The target is an anti-sigma regulatory factor from a Marinimicrobia bacterium, possibly a single domain of it, with the sequence: MVSNNFPKGTEVDLKIPMVPDMELAAAKTAEAMAEYAHFSDDEIEEIKMAIIETCINAFEHSESMDRNVYITFHVDKKKMVVQIMDKGKGFVKKDVETPDIAKKIHAEYKRGWGMQLIESLMDEVDIQSGDDGTVVSLTKFI

The starting design is a 65-residue minibinder with the sequence: DEIIRDMLLAIMSRMKEYYRKENGGDEEAAEIEFEKFLQLLRRKLRKMGFSDDFINEVIREFKDQ

A model of the two together, with the target as the first chain:
């Protein structure tokens, strides 16, 4: 069914451990791809800042057992999308609380000023949380 | 108020460290990049509705550390 008649963008996958300075690898990857896509210098710094803050938030607050952040960078003619995922806990002691409660607390924290700043840097921000973890999708249109 | 200030101070600290590492110890280049970042941050904070007095106070507090 699928053929080369449909436009496809460039995709890069990155897996980084939740340790200091690994967020810099994500920021450098985003910089290279955003330069390739001809984003302005200001837009590139906005993307880098948003990615760094999102990664640090995952490093400091994730309950993930595998202690990795999985990042997917998508660039096409219209936009750049960065998806930053951590694999949350499915059934550790904190799972005594329902996923809805944990998601609600996380969403309230993210809706604070930190999330408002990230939303000011990117054109779209989406957060999906569930038993399998959290995915933050950051979009900037070209 | 204090939560917002602490968050902004932490963000400025992380970005300053980022530019220091990116520039490989060239402190002048890192400072130039950080000042450009601060100009961007000021614009974003104004757009979010923060007063110039608040923005200037937080940035001054960061630089006085």
């Amino acid at each position: 069914m699928v053929s080369n008649n449909f436009p496809k963008g460039t995709e890069v996958d990155l897996k980084i451990p939740m340790v200091p300075d690994m967020e810099l690898a994500a920021a450098k990857t985003a910089e290279a791809m955003a330069e390739y896509a001809h984003f302005s210098d200001d837009e590139i710094e906005e993307i880098k800042m948003a990615i760094i803050e999102t990664c640090i938030n995952a490093f400091e607050h994730s309950e993930s057992m595998d202690r990795n952040v999985y990042i997917t960078f998508h660039v096409d003619k219209k936009k750049m999308v960065v998806q930053i995922m951590d694999k949350g806990k499915g059934f550790v002691k904190k799972d005594v609380e329902t996923p809805d409660i944990a998601k609600k607390i996380h969403a309230e924290y993210k809706r604070g000023w930190g999330m408002q700043l990230i939303e000011s840097l990117m054109d779209e921000v989406d957060i999906q949380s569930g038993d399998d973890g959290t995915v933050v999708s950051l979009t900037k249109f070209i | 108020d204090e939560i917002i200030r602490d968050m902004l101070l932490a963000i400025m600290s992380r970005m300053k460290e980022y530019y220091r590492k990116e520039n490989g110890g060239d402190e002048e280049a890192a400072e130039i990049e950080f000042e450009k970042f601060l100009q961007l941050l000021r614009r974003k904070l104004r757009k979010m509705g923060f007063s110039d007095d608040f923005i200037n106070e937080v940035i001054r507090e960061f630089k006085d550390q």

The site is largely helical. It combines nonpolar target residues (L24, A27, M49, I52, I56, W113, L117 and L121) with many acidic ones (D21, E31, D42, E45, E46 and E53), and the binder lays its first and second helices against this surface. All effects on binding described here are estimated from computed structures, and neither has been tested experimentally. Each design is compared with the reference, the best design so far, which is initially the starting sequence.

The first design carries Y18->F in the binder's first helix, and its predicted standing matches that of the reference. The tyrosine lies against target L24, A27, K48 and I52 and forms a hydrogen bond with K48. Phenylalanine gives up that bond and the I52 contact, but keeps the other neighbors and adds target K28 and E31. The hydroxyl therefore seems dispensable as long as a ring covers this patch. With no gain, Y18 stays.

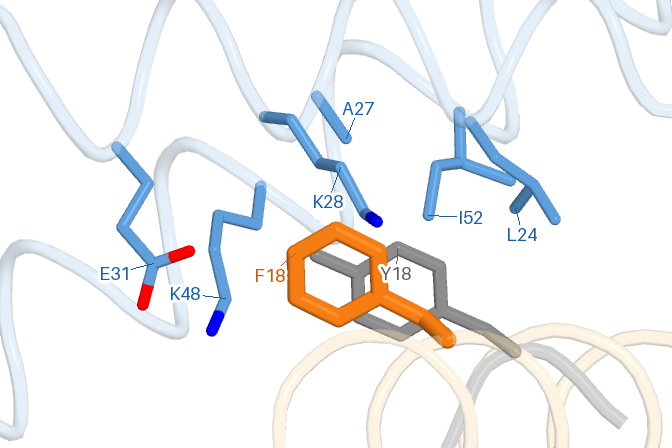
Y18->F beside target L24, A27, K28, E31, K48 and I52, with the old side chain in gray, the new one in orange and target residues in blue. These views use one predicted model apiece and draw its polar contacts as dashes; the description keeps to bonds found in a majority of the models.

In the second helix, L40->M leaves the binder neither more nor less potent in predicted binding. Leucine rests against target E45 and E46, whereas methionine touches E46 and extends to target L121. One nonpolar contact is apparently exchanged for another of similar value, and the reference is unchanged.

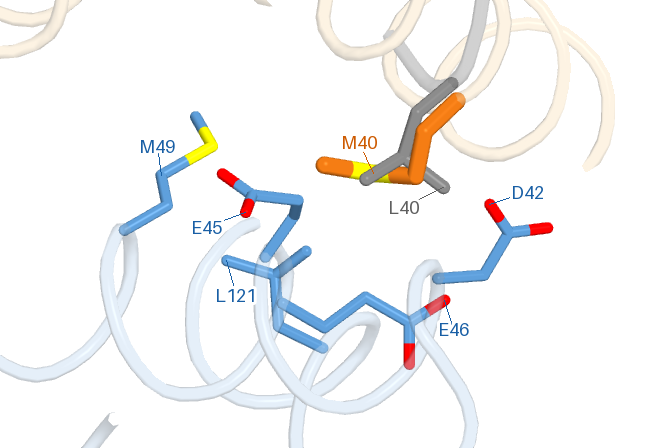
L40->M with target D42, E45, E46, M49 and L121.

With K21->V in the binder's first helix, the modeled complex appears as stable as the reference. The lysine forms a salt bridge with target D21 and touches target L24, while valine makes no lasting contact. The salt bridge from binder E22 to target K48 also disappears. These ion pairs may contribute little, as is common where water competes for the charges. The substitution is not retained.

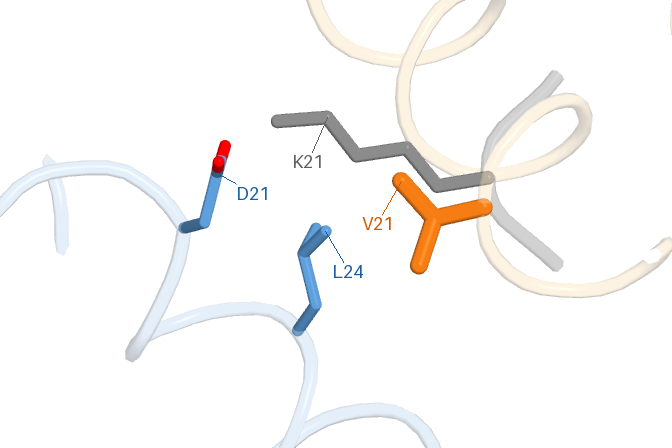
K21->V with target D21 and L24.

The Y19->F variant, also in the first helix, is predicted to be a worse binder than the reference. Tyrosine lies against target E45 and forms a hydrogen bond with it. Phenylalanine has no hydroxyl to offer the carboxylate, and the variant cannot be placed reliably on the target. Its contacts are thus unknown, but the result suggests that the hydroxyl matters at binder position 19 in a way it does not at 18. Y19 is kept.

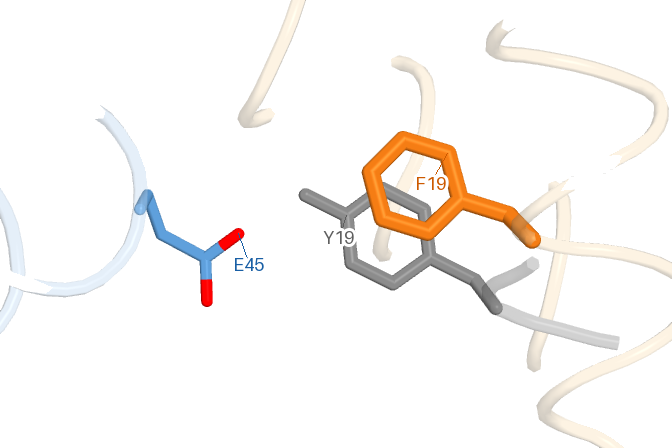
Y19->F with target E45.

For K44->L, in the binder's second helix, the prediction is worse binding. Lysine forms a salt bridge with target E46, donates a hydrogen bond to the backbone of target S120 and lies against target L121. The leucine variant yields no trustworthy bound arrangement. A purely nonpolar side chain cannot supply either polar interaction, which plausibly explains the decline, and the design is set aside.

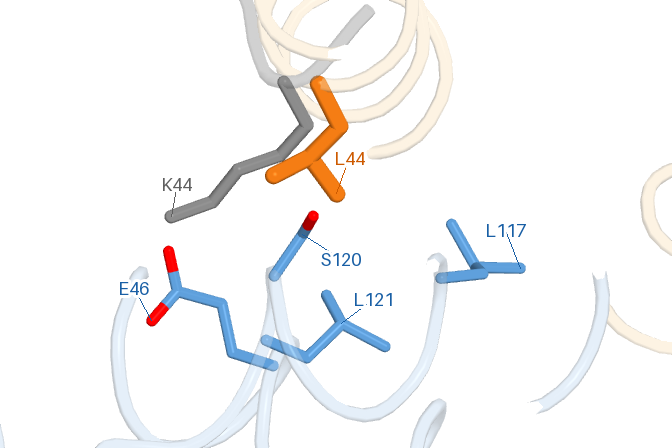
K44->L with target E46, L117, S120 and L121.

At the same position, K44->Q is expected to be detrimental to binding relative to the reference. Glutamine still touches target L121 and forms a hydrogen bond with target E46, but the salt bridge and the contacts with target S120 are gone. Elsewhere, binder M15 loses target M49 and binder K21 loses target L24. Polarity alone seems insufficient here, perhaps because S120 must also be engaged. The reference keeps its lysine.

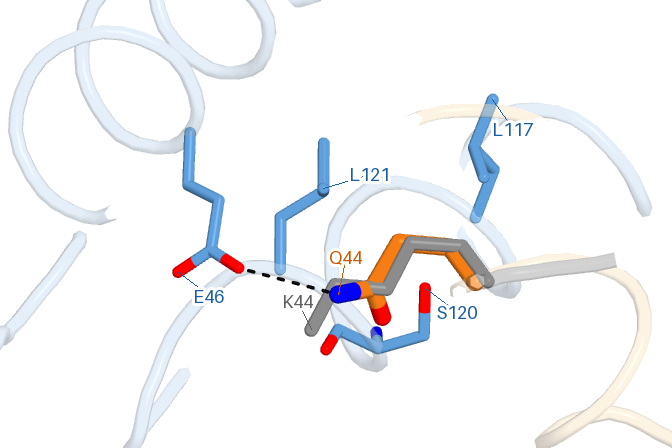
K44->Q with target E46, L117, S120 and L121.

The next design carries E17->H in the first helix and is predicted to outperform the reference. The binder's glutamate has no stable partner on the target, whereas histidine forms a hydrogen bond with D21, in a target loop. The gain may come from this bond, from removing a negative charge near the aspartate, or from both. E17->H is carried forward, and this design becomes the reference.

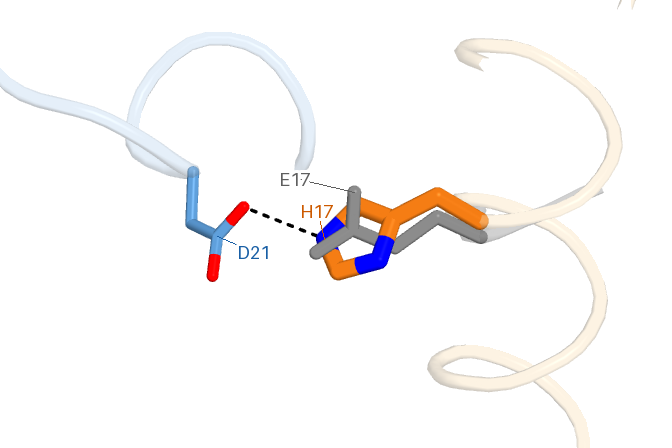
E17->H with target D21.

I11->R, in the first helix, renders the binder far less potent in predicted binding. Isoleucine sits against target M49 and E53, and with arginine no dependable model of the complex emerges. Although arginine could in principle pair with E53, binder R14 already does so. A long, charged side chain probably fits poorly where a compact hydrocarbon meets the target's methionine, and I11 is retained.

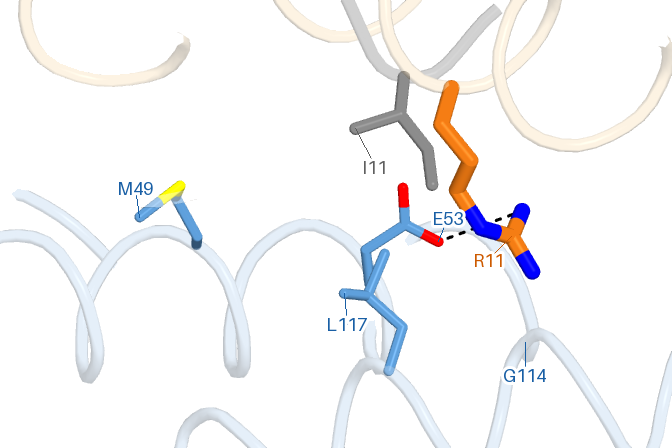
I11->R with target M49, E53, G114 and L117.

With L40->E in the binder, the modeled complex appears far less stable than the reference. Leucine contacts target E45 and E46, so the substitution would set a carboxylate among carboxylates. The variant's position on the target is too uncertain to show new contacts, but charge repulsion is a reasonable inference. The design is dropped.

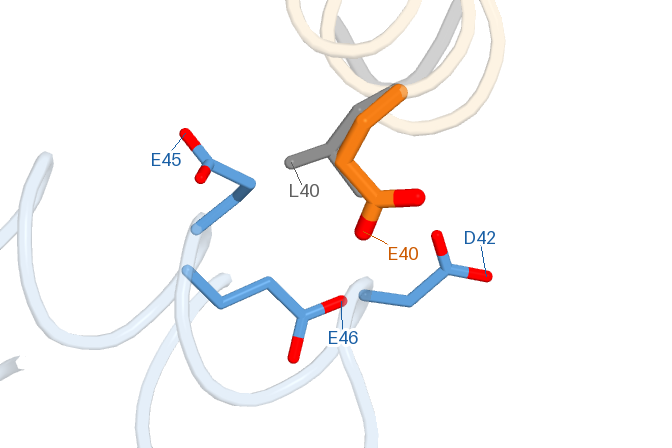
L40->E with target D42, E45 and E46.

The K21->E variant looks, in the models, like neither a better nor a worse binder than the reference. Glutamate keeps the contact with target L24 and loses the salt bridge to target D21, while binder I4 gains a contact with target Y109. Tolerance of a reversed charge strengthens the view that this salt bridge adds little. K21 remains in the binder.

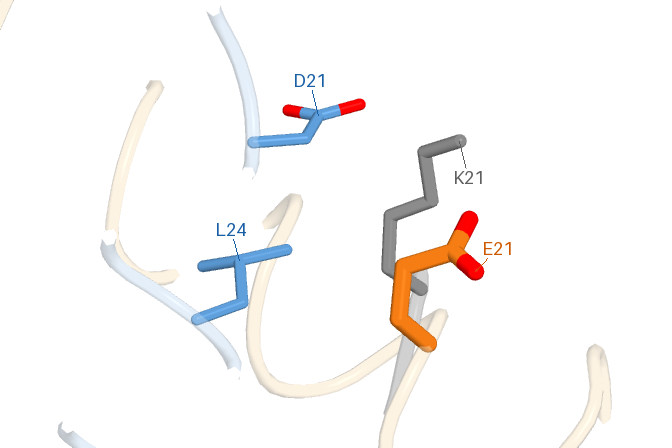
K21->E with target D21 and L24.

For L40->K in the binder, the prediction is far worse binding. Lysine reaches target D42 and forms a salt bridge, but abandons the leucine's packing against target E45 and E46. A complementary charge is thus no assurance of improvement, even on an acidic patch. Since both charges fare badly, position 40 seems to need an uncharged surface against the methylene groups of the target's glutamates. Leucine is kept.

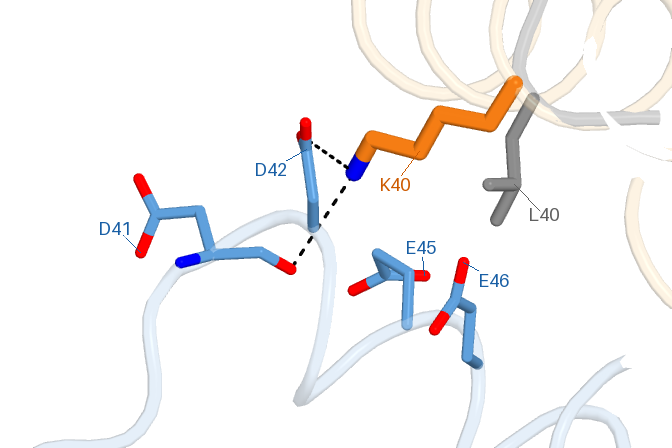
L40->K with target D41, D42, E45 and E46.

R43->D, a turn further along the binder's second helix, is expected to be neutral for binding relative to the reference. Arginine forms a salt bridge with target D42, and aspartate has no persistent contact. The shorter side chain may stay far enough from the acidic surface to escape repulsion, and the lost bridge seems to cost little. The reference stands.

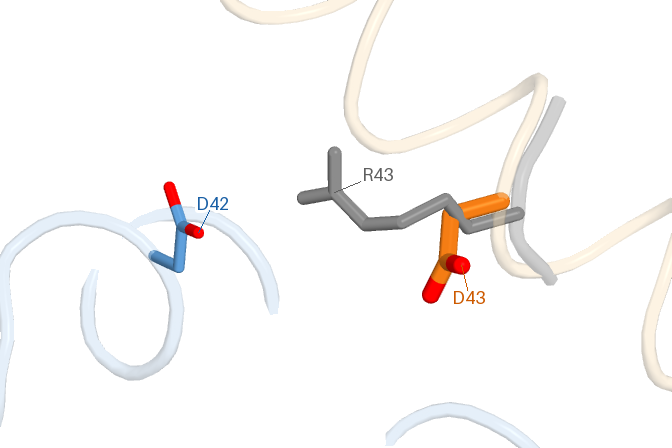
R43->D with target D42.

The design carrying L40->F matches the reference in predicted standing. Phenylalanine preserves the packing against target E45 and E46 and adds target L121. However, binder K44 no longer lies against target S120, and binder E22 loses its salt bridge to target K48. Gains and losses may cancel, so the larger nonpolar residue is tolerated but not adopted.

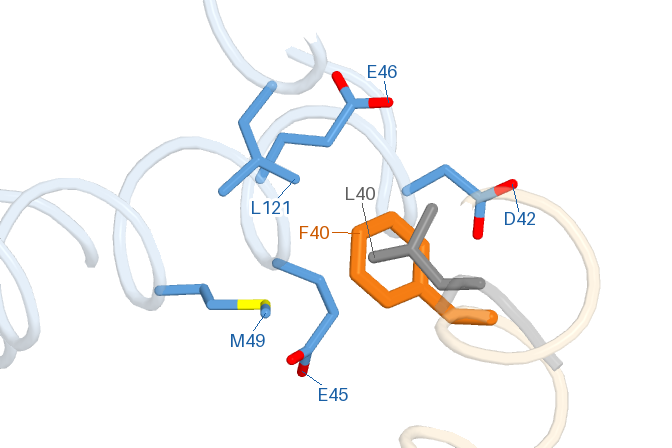
L40->F with target D42, E45, E46, M49 and L121.

R43->K makes the binder neither more nor less potent in computed binding. Despite keeping the positive charge, lysine does not maintain the salt bridge to target D42 or find another partner. Together with the aspartate result, this suggests that binder position 43 bears little of the interface. R43 stays.

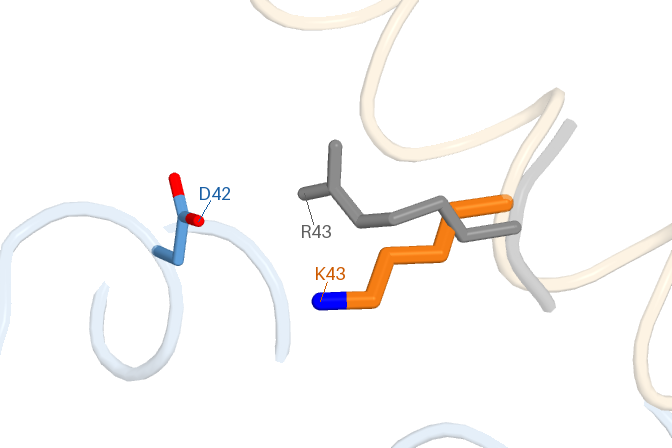
R43->K with target D42.

With L41->E in the binder's second helix, the modeled complex appears far less stable than the reference. Leucine only grazes target M49 and L117, and the glutamate variant has no reliable placement, so direct contacts do not explain a loss this large. The substitution may bury a charge beside nonpolar target residues or disturb packing between the binder's own helices. It is not carried forward.

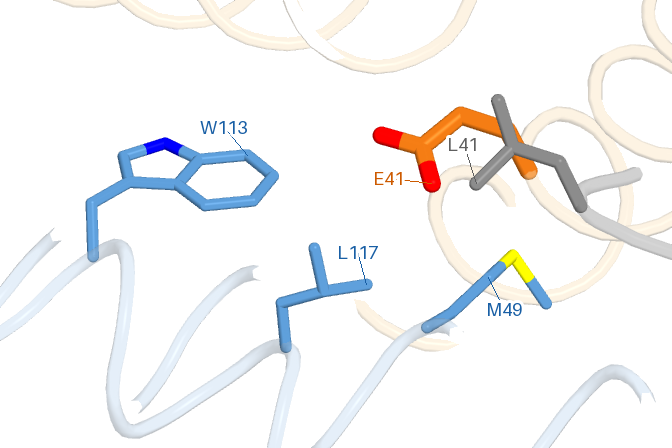
L41->E with target M49, W113 and L117.

The L40->H variant is predicted to be a worse binder than the reference. Histidine keeps the contact with target E46 but loses E45, and the salt bridge between binder R43 and target D42 disappears. That bridge seems dispensable in other designs, and phenylalanine shows that a ring can fit, so the polarity of histidine is the likelier cause. Leucine again remains.

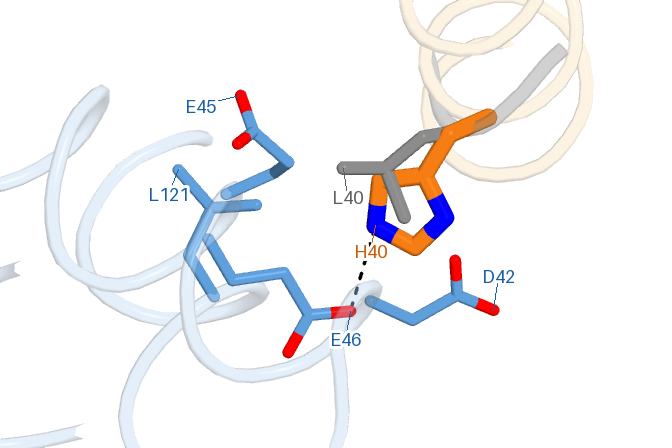
L40->H with target D42, E45, E46 and L121.

For K44->H in the binder, the prediction is far better binding. Histidine retains the lysine's packing against target E46, S120 and L121, as well as the hydrogen bond to the S120 backbone. It replaces the E46 salt bridge with a hydrogen bond and also bonds to the S120 side chain. Nearby, binder L40 gains contact with target D42, and binder L41 settles against target L117. The compact ring appears to link E46 and S120 while letting the helix sit more closely. This reading also fits leucine, which cannot form such bonds, and glutamine, which misses S120. The design, now carrying E17->H and K44->H, becomes the reference.

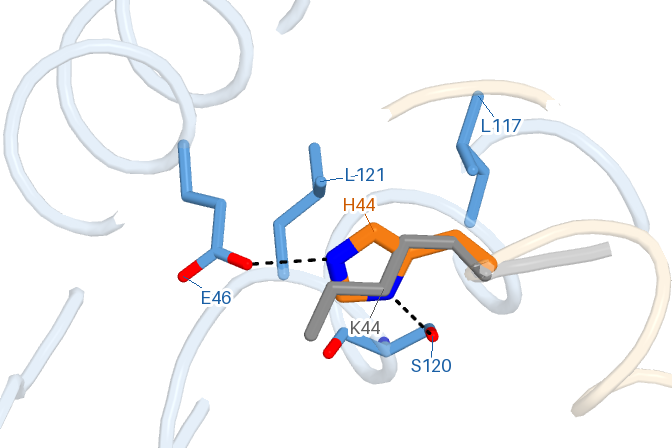
K44->H with target E46, L117, S120 and L121.

A30->I, in the binder's second helix, is expected to be neutral for binding relative to the reference. Neither alanine nor isoleucine makes sustained contact with the target, so the added nonpolar bulk presumably has nothing to engage there. A30 is retained.

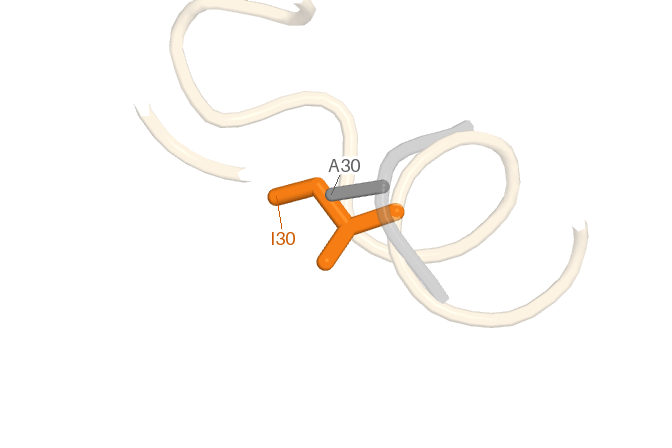
A30->I, with no target residue close enough to be drawn.

The design carrying K21->V, now alongside both histidines, is predicted to match the reference. Valine loses the salt bridge to target D21, although in this background it keeps the contact with target L24. The outcome agrees with the earlier substitutions at binder position 21, and the lysine stays.

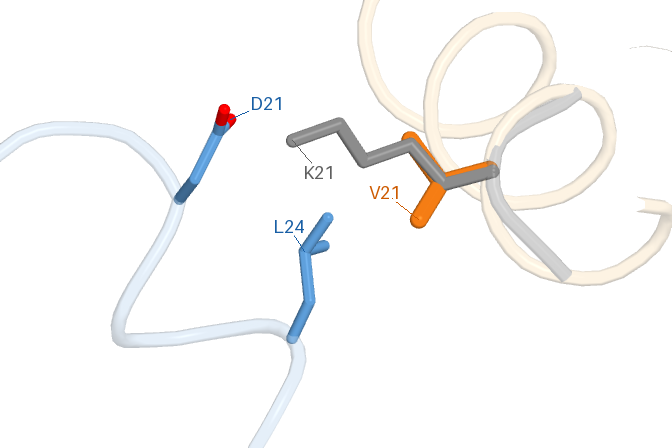
K21->V with target D21 and L24.

The best design overall combines E17->H and K44->H. It is predicted to bind far better than the starting design, and its interface is modeled with confidence. Its sequence is: DEIIRDMLLAIMSRMKHYYRKENGGDEEAAEIEFEKFLQLLRRHLRKMGFSDDFINEVIREFKDQ

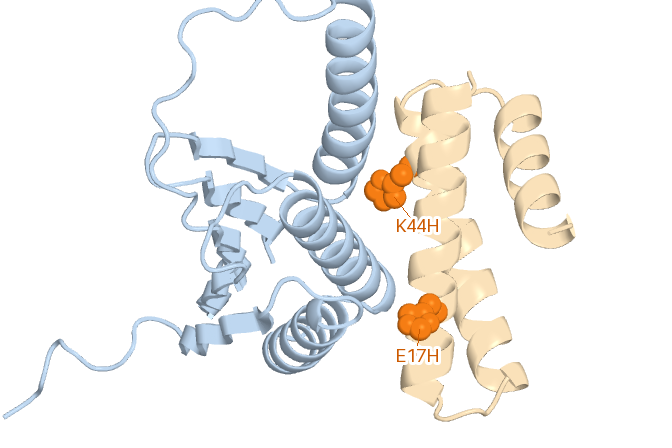
The whole final complex, with the target in pale blue, the binder in pale orange and the side chains from E17->H and K44->H as orange spheres.

Taken together, the predictions favor a binder that covers the target's nonpolar surface and offers well-placed hydrogen bonds to its acidic residues. In the final model, binder I4, M7, M48 and F50 gather around target W113, binder M15 and F37 meet target M49, and binder R14 pairs with target E53, although no substitution tests these positions. Among those tested, the clearest preference is for histidine at binder position 44, linking target E46 and S120. Histidine at 17, facing target D21, and tyrosine at 19, facing target E45, are also favored. Position 40 suits a nonpolar residue such as leucine, methionine or phenylalanine, and binder I11 and L41 are best left hydrophobic.

The predictions argue against a charge at binder positions 11, 40 or 41, histidine at 40, leucine or glutamine at 44, and removal of the hydroxyl at 19. Position 18 accepts either tyrosine or phenylalanine, and positions 21, 30 and 43 tolerate every substitution tried. Acidic as this site is, its modeled preference is for close packing and hydrogen bonds more than for salt bridges.